The target was the riboflavin biosynthesis protein RibD from Streptomyces.

Target sequence: MGYIASGISMSLDGFVTGPGPTRERPLGARGGALRRWLDEPMATGDRVLLAGMRARTGAVVMGRNGYAPYEGGTAGPLGPTPCVVLTHTPPKPDEVGAPEVFTFVTGGIGEALERAGELAGGKDVVLHGASPVQQALRAGLVDELCVSLTPVILGSGTRLFDNLEGVHVQLERLQVVMSPGVTHLRFLVSR

Starting minibinder sequence: DNYIVFDDLDNPDEYIEALMKFLKSFRIYSGLDDDELFELAKDIYDKFIKKPEDFFDFFFFFF

Every structure and binding effect described here is a computational prediction, not a measurement.

The first trial changed phenylalanine 55 to leucine and phenylalanine 60 to arginine in the binder's third helix. Phe55 had grazed target Leu50, Ala51 and Arg54, while Phe60 had touched Leu38 and hydrogen-bonded through its backbone to Arg35. The model found the result more likely to bind, and it became the working design. Leu55 settled against target Leu50 and Ala51, and Arg60 kept only the backbone bond. Leucine may have fitted that nonpolar patch better, though neither substitution was tested alone.

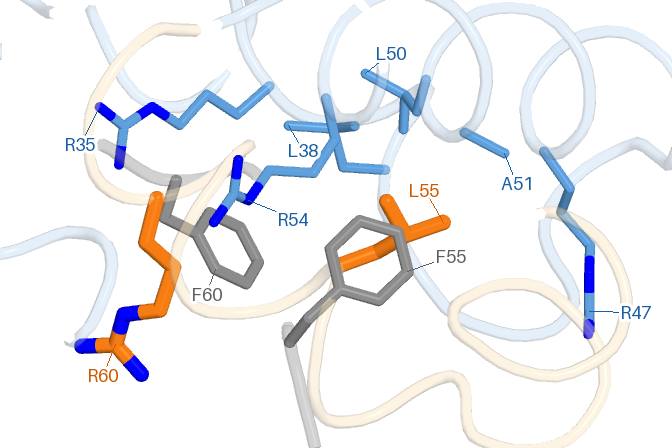
Phenylalanine 55 to leucine and phenylalanine 60 to arginine near target Arg35, Leu50 and Ala51, with old side chains gray, new ones orange and target residues blue. Dashes in these pictures mark polar contacts in a single prediction; the text follows the consensus of the predictions, so the two can differ.

The second trial paired phenylalanine 6 to asparagine, in the opening loop against target Gly45 and Val48, with leucine 55 to valine, against Leu50 and Ala51. Predicted binding became far less likely. Asn6 only brushed the target and Val55 had no lasting contact, suggesting that lost hydrophobic coverage at one or both sites was costly.

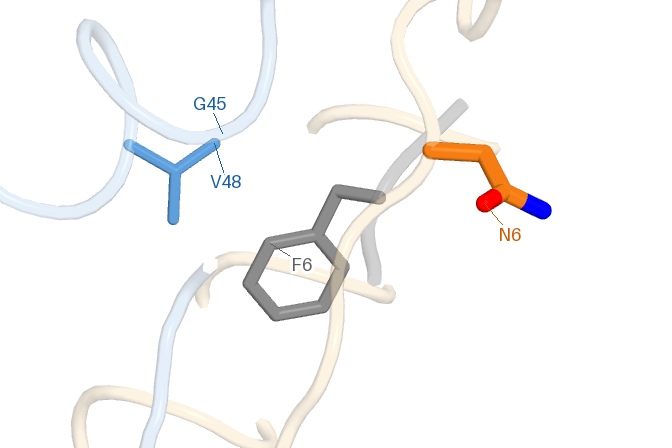
Phenylalanine 6 to asparagine beside target Gly45 and Val48.

Next came phenylalanine 22 to tyrosine and arginine 27 to methionine. In the first helix, Phe22 had met target Val48, Leu49, Gly52, Gln175 and Arg186; in the following loop, Arg27 had met target Tyr3. This variant was far less likely to bind, by the model. Tyr22 exchanged target Arg186 for Val177, Met27 stayed on Tyr3, and nearby binder residues lost target Met53 and Lys123. The added hydroxyl may have unsettled the loop, but methionine could also have contributed.

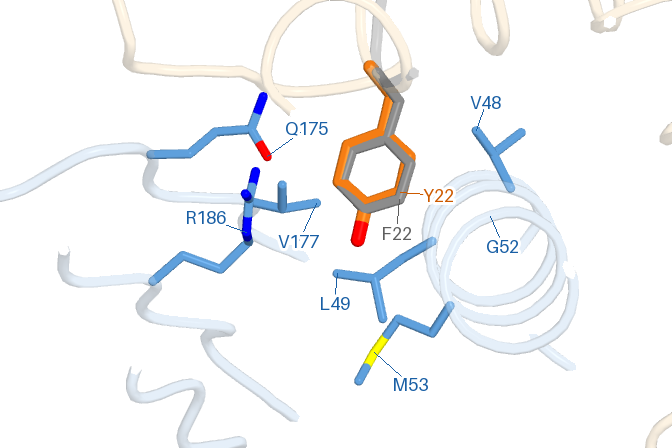
Phenylalanine 22 to tyrosine among target Val48, Leu49, Val177 and Arg186.

The fourth trial combined isoleucine 28 to proline, in the loop touching target Arg56, Lys123 and Asp124, with leucine 55 to phenylalanine, beside Leu50 and Ala51. The model rated it far less likely to bind. Pro28 kept the same partners, but Phe55 retained only Ala51, and the opening loop lost its backbone bonds to target Thr44. Proline's rigidity and the loss of leucine's fit were both plausible causes.

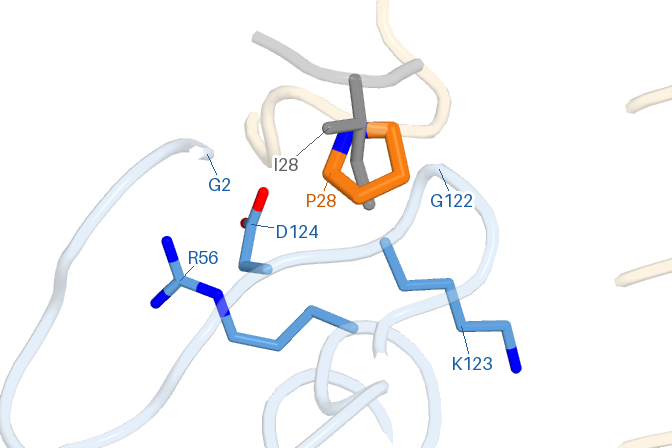
Isoleucine 28 to proline near target Arg56, Lys123 and Asp124.

Aspartate 8 to glutamate was tried alone, at a loop position whose backbone had hydrogen-bonded to target Thr44. Binding was predicted to be less likely. The longer side chain bonded to Thr44 directly, while binder Ala18 lost target Val48. These contacts did not clearly explain the decline.

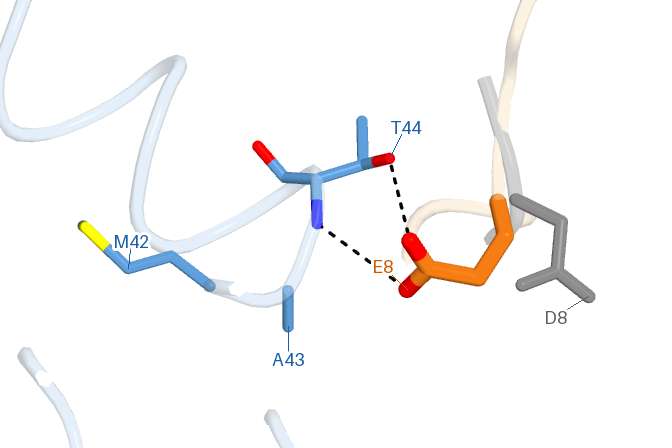
Aspartate 8 to glutamate beside target Ala43 and Thr44.

The sixth trial, phenylalanine 22 to leucine, removed the ring lying between target Val48, Leu49, Gly52, Gln175 and Arg186. The modelled likelihood of binding was about the same, and the working design kept Phe22. Leu22 touched only Val48 and Leu49, so covering that hydrophobic pair was probably this position's main contribution.

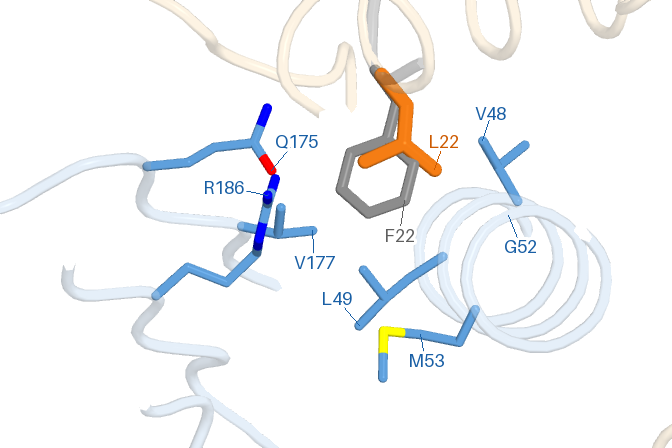
Phenylalanine 22 to leucine among target Val48, Leu49 and Gln175.

The seventh trial made phenylalanine 6 to tyrosine, serine 25 to threonine and phenylalanine 61 to glutamate. On the target, Phe6 had touched Gly45 and Val48, Ser25 had bonded to Arg186, and third-helix Phe61 had nestled among Val60, Met62, Tyr70, Pro77 and His128. By the model, binding was far less likely. Tyr6 shifted off Val48, Thr25 kept its bond, and Glu61 held only Tyr70. Placing a charge in a largely nonpolar pocket seemed the likeliest cause, although it was not isolated.

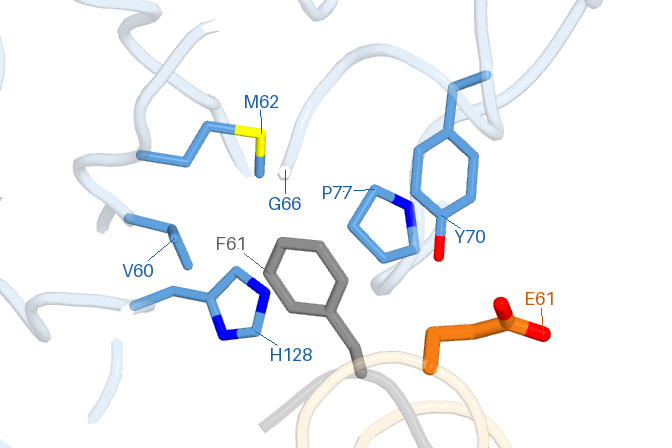
Phenylalanine 61 to glutamate among target Val60, Met62, Tyr70 and His128.

The eighth trial brought together aspartate 8 to glutamate, leucine 9 to threonine and phenylalanine 48 to tyrosine. Both loop residues had made backbone bonds to target Thr44, and Phe48, in the second helix, had rested on target Ala51 and Arg54. The combination was more likely to bind in the model and became the working design. Glu8 bonded to Thr44 and reached Ala43, Thr9 kept its backbone bond, and Tyr48 lay against Arg54. Since Glu8 alone had been unfavorable, the gain probably involved Thr9 or Tyr48, whose hydroxyls may have suited these polar neighbors.

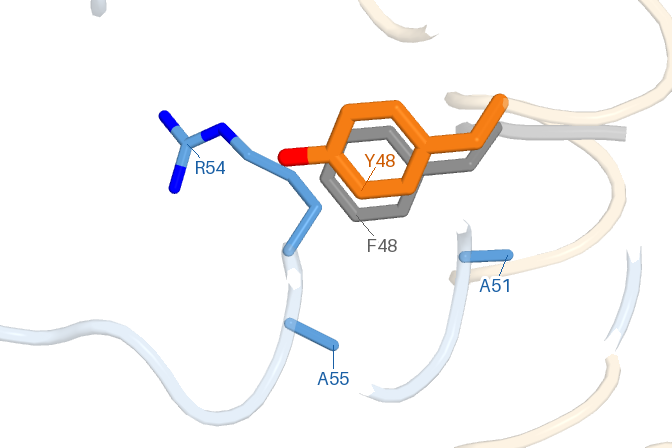
Phenylalanine 48 to tyrosine beside target Ala51 and Arg54.

Arginine 27 to asparagine and phenylalanine 62 to tryptophan followed. Arg27 had touched target Tyr3, and third-helix Phe62 had touched target Val60, Val126 and His128. The model judged this pair less likely to bind. Asn27 stayed on Tyr3, but Trp62 kept only Val60, and binder Phe63 lost target Ser9 and Ser148. The larger ring may have displaced the binder's tail.

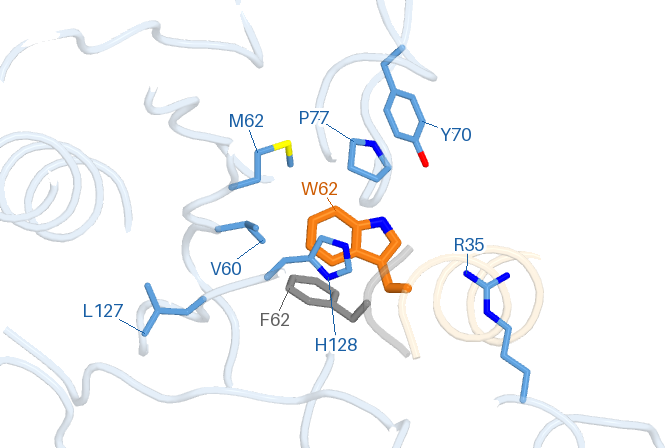
Phenylalanine 62 to tryptophan near target Val60 and His128.

In the tenth trial, tyrosine 48 to arginine replaced the ring resting on target Arg54. The predicted chance of binding fell sharply. Arg48 remained beside Arg54, and other contacts with target Arg47, Val48 and Ala51 disappeared. Repulsion between the positive charges was the likely reason.

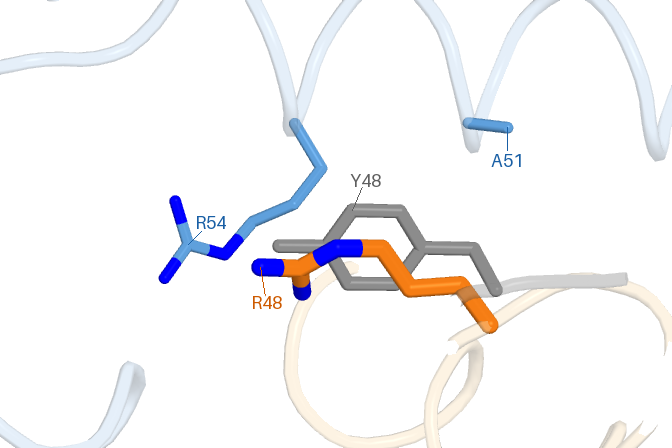
Tyrosine 48 to arginine beside target Ala51 and Arg54.

The eleventh trial changed glutamate 8 to threonine, phenylalanine 59 to valine and arginine 60 to glutamate. Their respective target partners had been Ala43 and Thr44, Leu38 and Leu50, and Arg35. The design came out far less likely to bind in the model. Thr8 moved to target Pro41, Val59 kept its partners with a smaller side chain, and Glu60 formed a salt bridge with Arg35. That bridge apparently could not offset the reduced hydrophobic bulk or the rearranged loop.

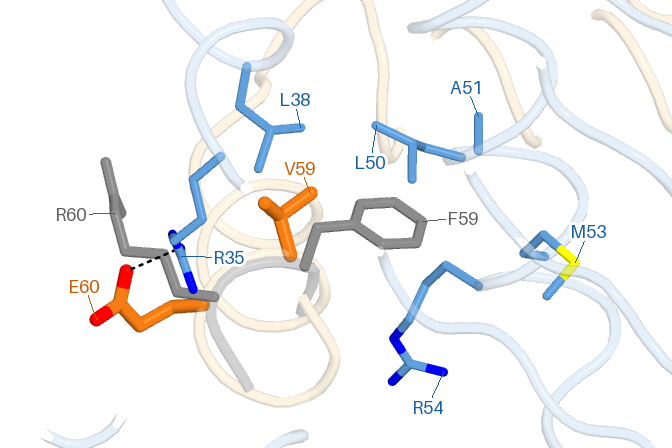
Phenylalanine 59 to valine and arginine 60 to glutamate near target Arg35, Leu38 and Leu50.

Phenylalanine 61 to tryptophan enlarged the ring that had sat among target Met62, Tyr70, Pro77 and His128. This made binding less likely, according to the model. Trp61 lost Met62, its backbone bond switched from target His128 to Arg35, and binder Phe62 left target Val60. The pocket seemed to fit the smaller ring better.

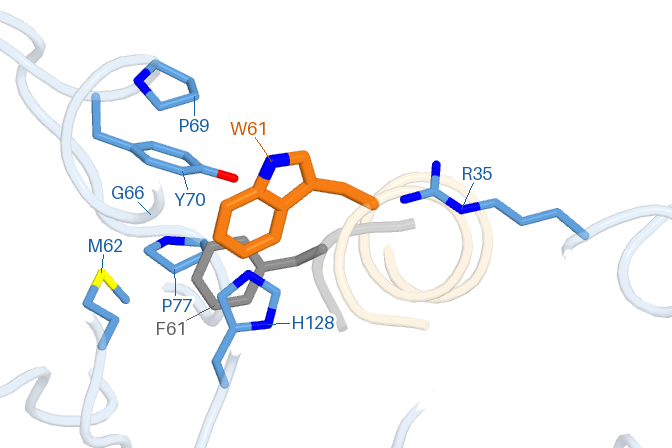
Phenylalanine 61 to tryptophan among target Arg35, Met62, Tyr70 and His128.

The thirteenth trial combined leucine 23 to isoleucine, isoleucine 49 to methionine and phenylalanine 63 to asparagine. On the target, first-helix Leu23 had skimmed Gly52, second-helix Ile49 had met Arg47, and terminal Phe63 had lain among Gly7, Ile8, Ser9, Trp37, Leu50 and Ser148. The model considered the variant less likely to bind. Ile23 changed little and Met49 added target Val48 and Ala51, but Asn63 left its pocket for target Leu27. Losing that aromatic anchor probably outweighed the additions.

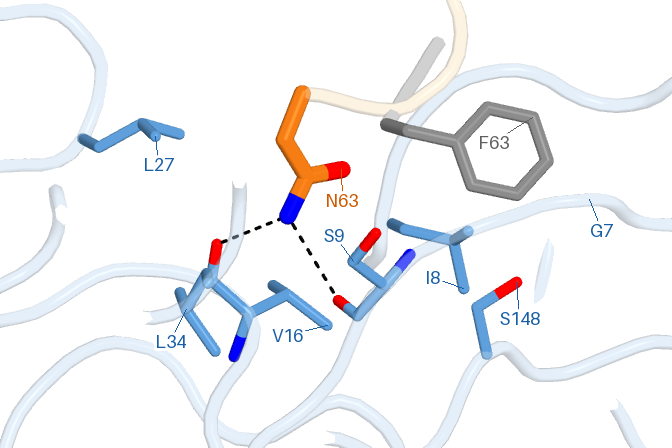
Phenylalanine 63 to asparagine near target Ile8, Ser9, Leu27 and Ser148.

Arginine 27 to methionine, arginine 60 to tyrosine and phenylalanine 61 to threonine came next. The old residues had contacted target Tyr3, Arg35 and the Met62 pocket, respectively. Binding was computed to be less likely. Met27 added target Leu188 and Tyr60 kept the backbone bond, while Thr61 reached only Tyr70, hydrogen-bonding to it. A small polar residue presumably left the pocket underfilled, though the other substitutions may also have mattered.

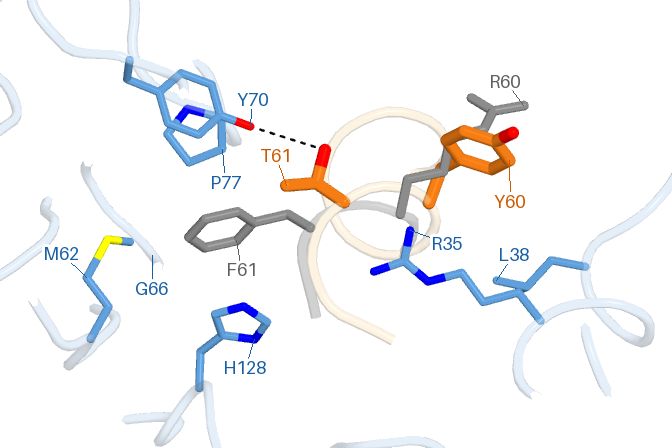
Phenylalanine 61 to threonine and arginine 60 to tyrosine near target Arg35, Met62 and Tyr70.

The fifteenth trial was isoleucine 44 to threonine, at a second-helix position touching target Ala51 and Ala55. The model found it more likely to bind, and it joined the working design. Binder Thr44 kept only Ala51, while binder Tyr29 gained target Arg56 and Tyr48 gained Ala51. The smaller side chain may have let its neighbors settle closer.

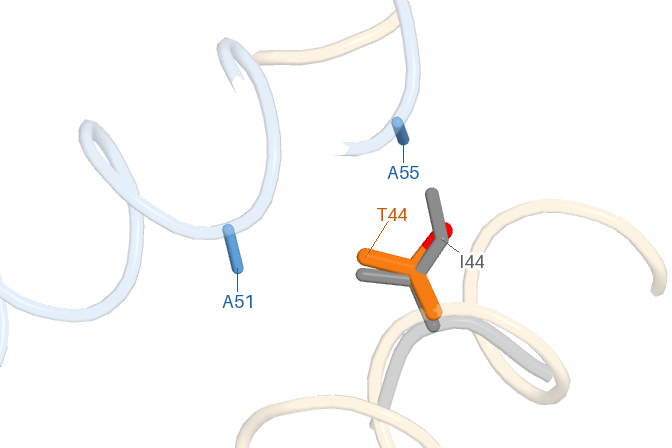
Isoleucine 44 to threonine beside target Ala51 and Ala55.

Tyrosine 48 to valine shortened the side chain spanning target Ala51 and Arg54. The variant was less likely to bind, by the model, and was not kept. Val48 reached only Ala51, suggesting that a ring lying along Arg54 had been useful.

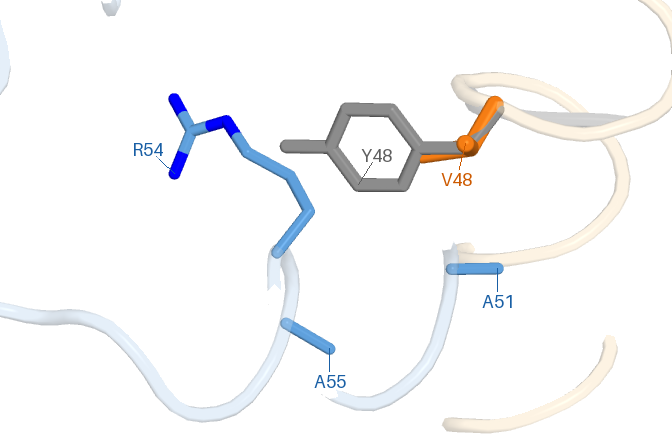
Tyrosine 48 to valine beside target Ala51, Arg54 and Ala55.

The best design overall carried Glu8, Thr9, Thr44, Tyr48, Leu55 and Arg60. The model rated it far more likely to bind than the start and was confident of its interface.

Final sequence: DNYIVFDETDNPDEYIEALMKFLKSFRIYSGLDDDELFELAKDTYDKYIKKPEDLFDFFRFFF

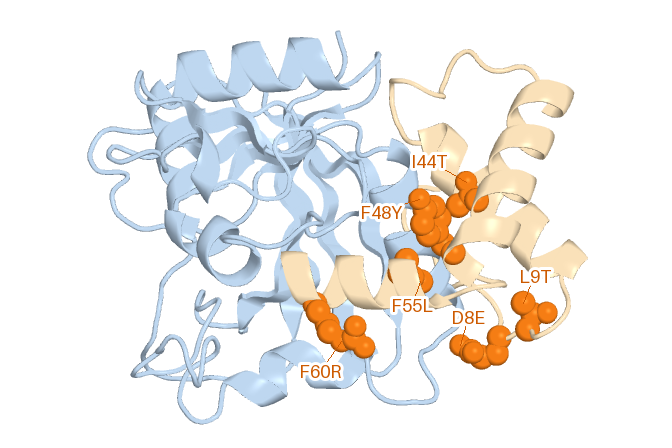
The final complex, with the target pale blue, the binder pale orange and side chains that differ from the start as orange spheres.

For this target, the predictions favored an aromatic binder tail: Phe61 by target Met62 and Tyr70, Phe62 by Val60 and Val126, and Phe63 by Ile8 and Trp37. Along the target helix containing Val48, they favored hydrophobic binder residues, namely Phe6, Leu55, Phe59 and either phenylalanine or leucine at 22, together with a small threonine at 44 and a tyrosine at 48. Binder Asn2 and Ile4 made backbone bonds with the target strand at Val176 and Met178, but were never varied. The clearest things to avoid were arginine or valine at binder position 48 and tryptophan at 61. Polar replacements at 6, 61 and 63, tyrosine at 22, proline at 28 and tryptophan at 62 also looked unfavorable, although each was tried only alongside other substitutions.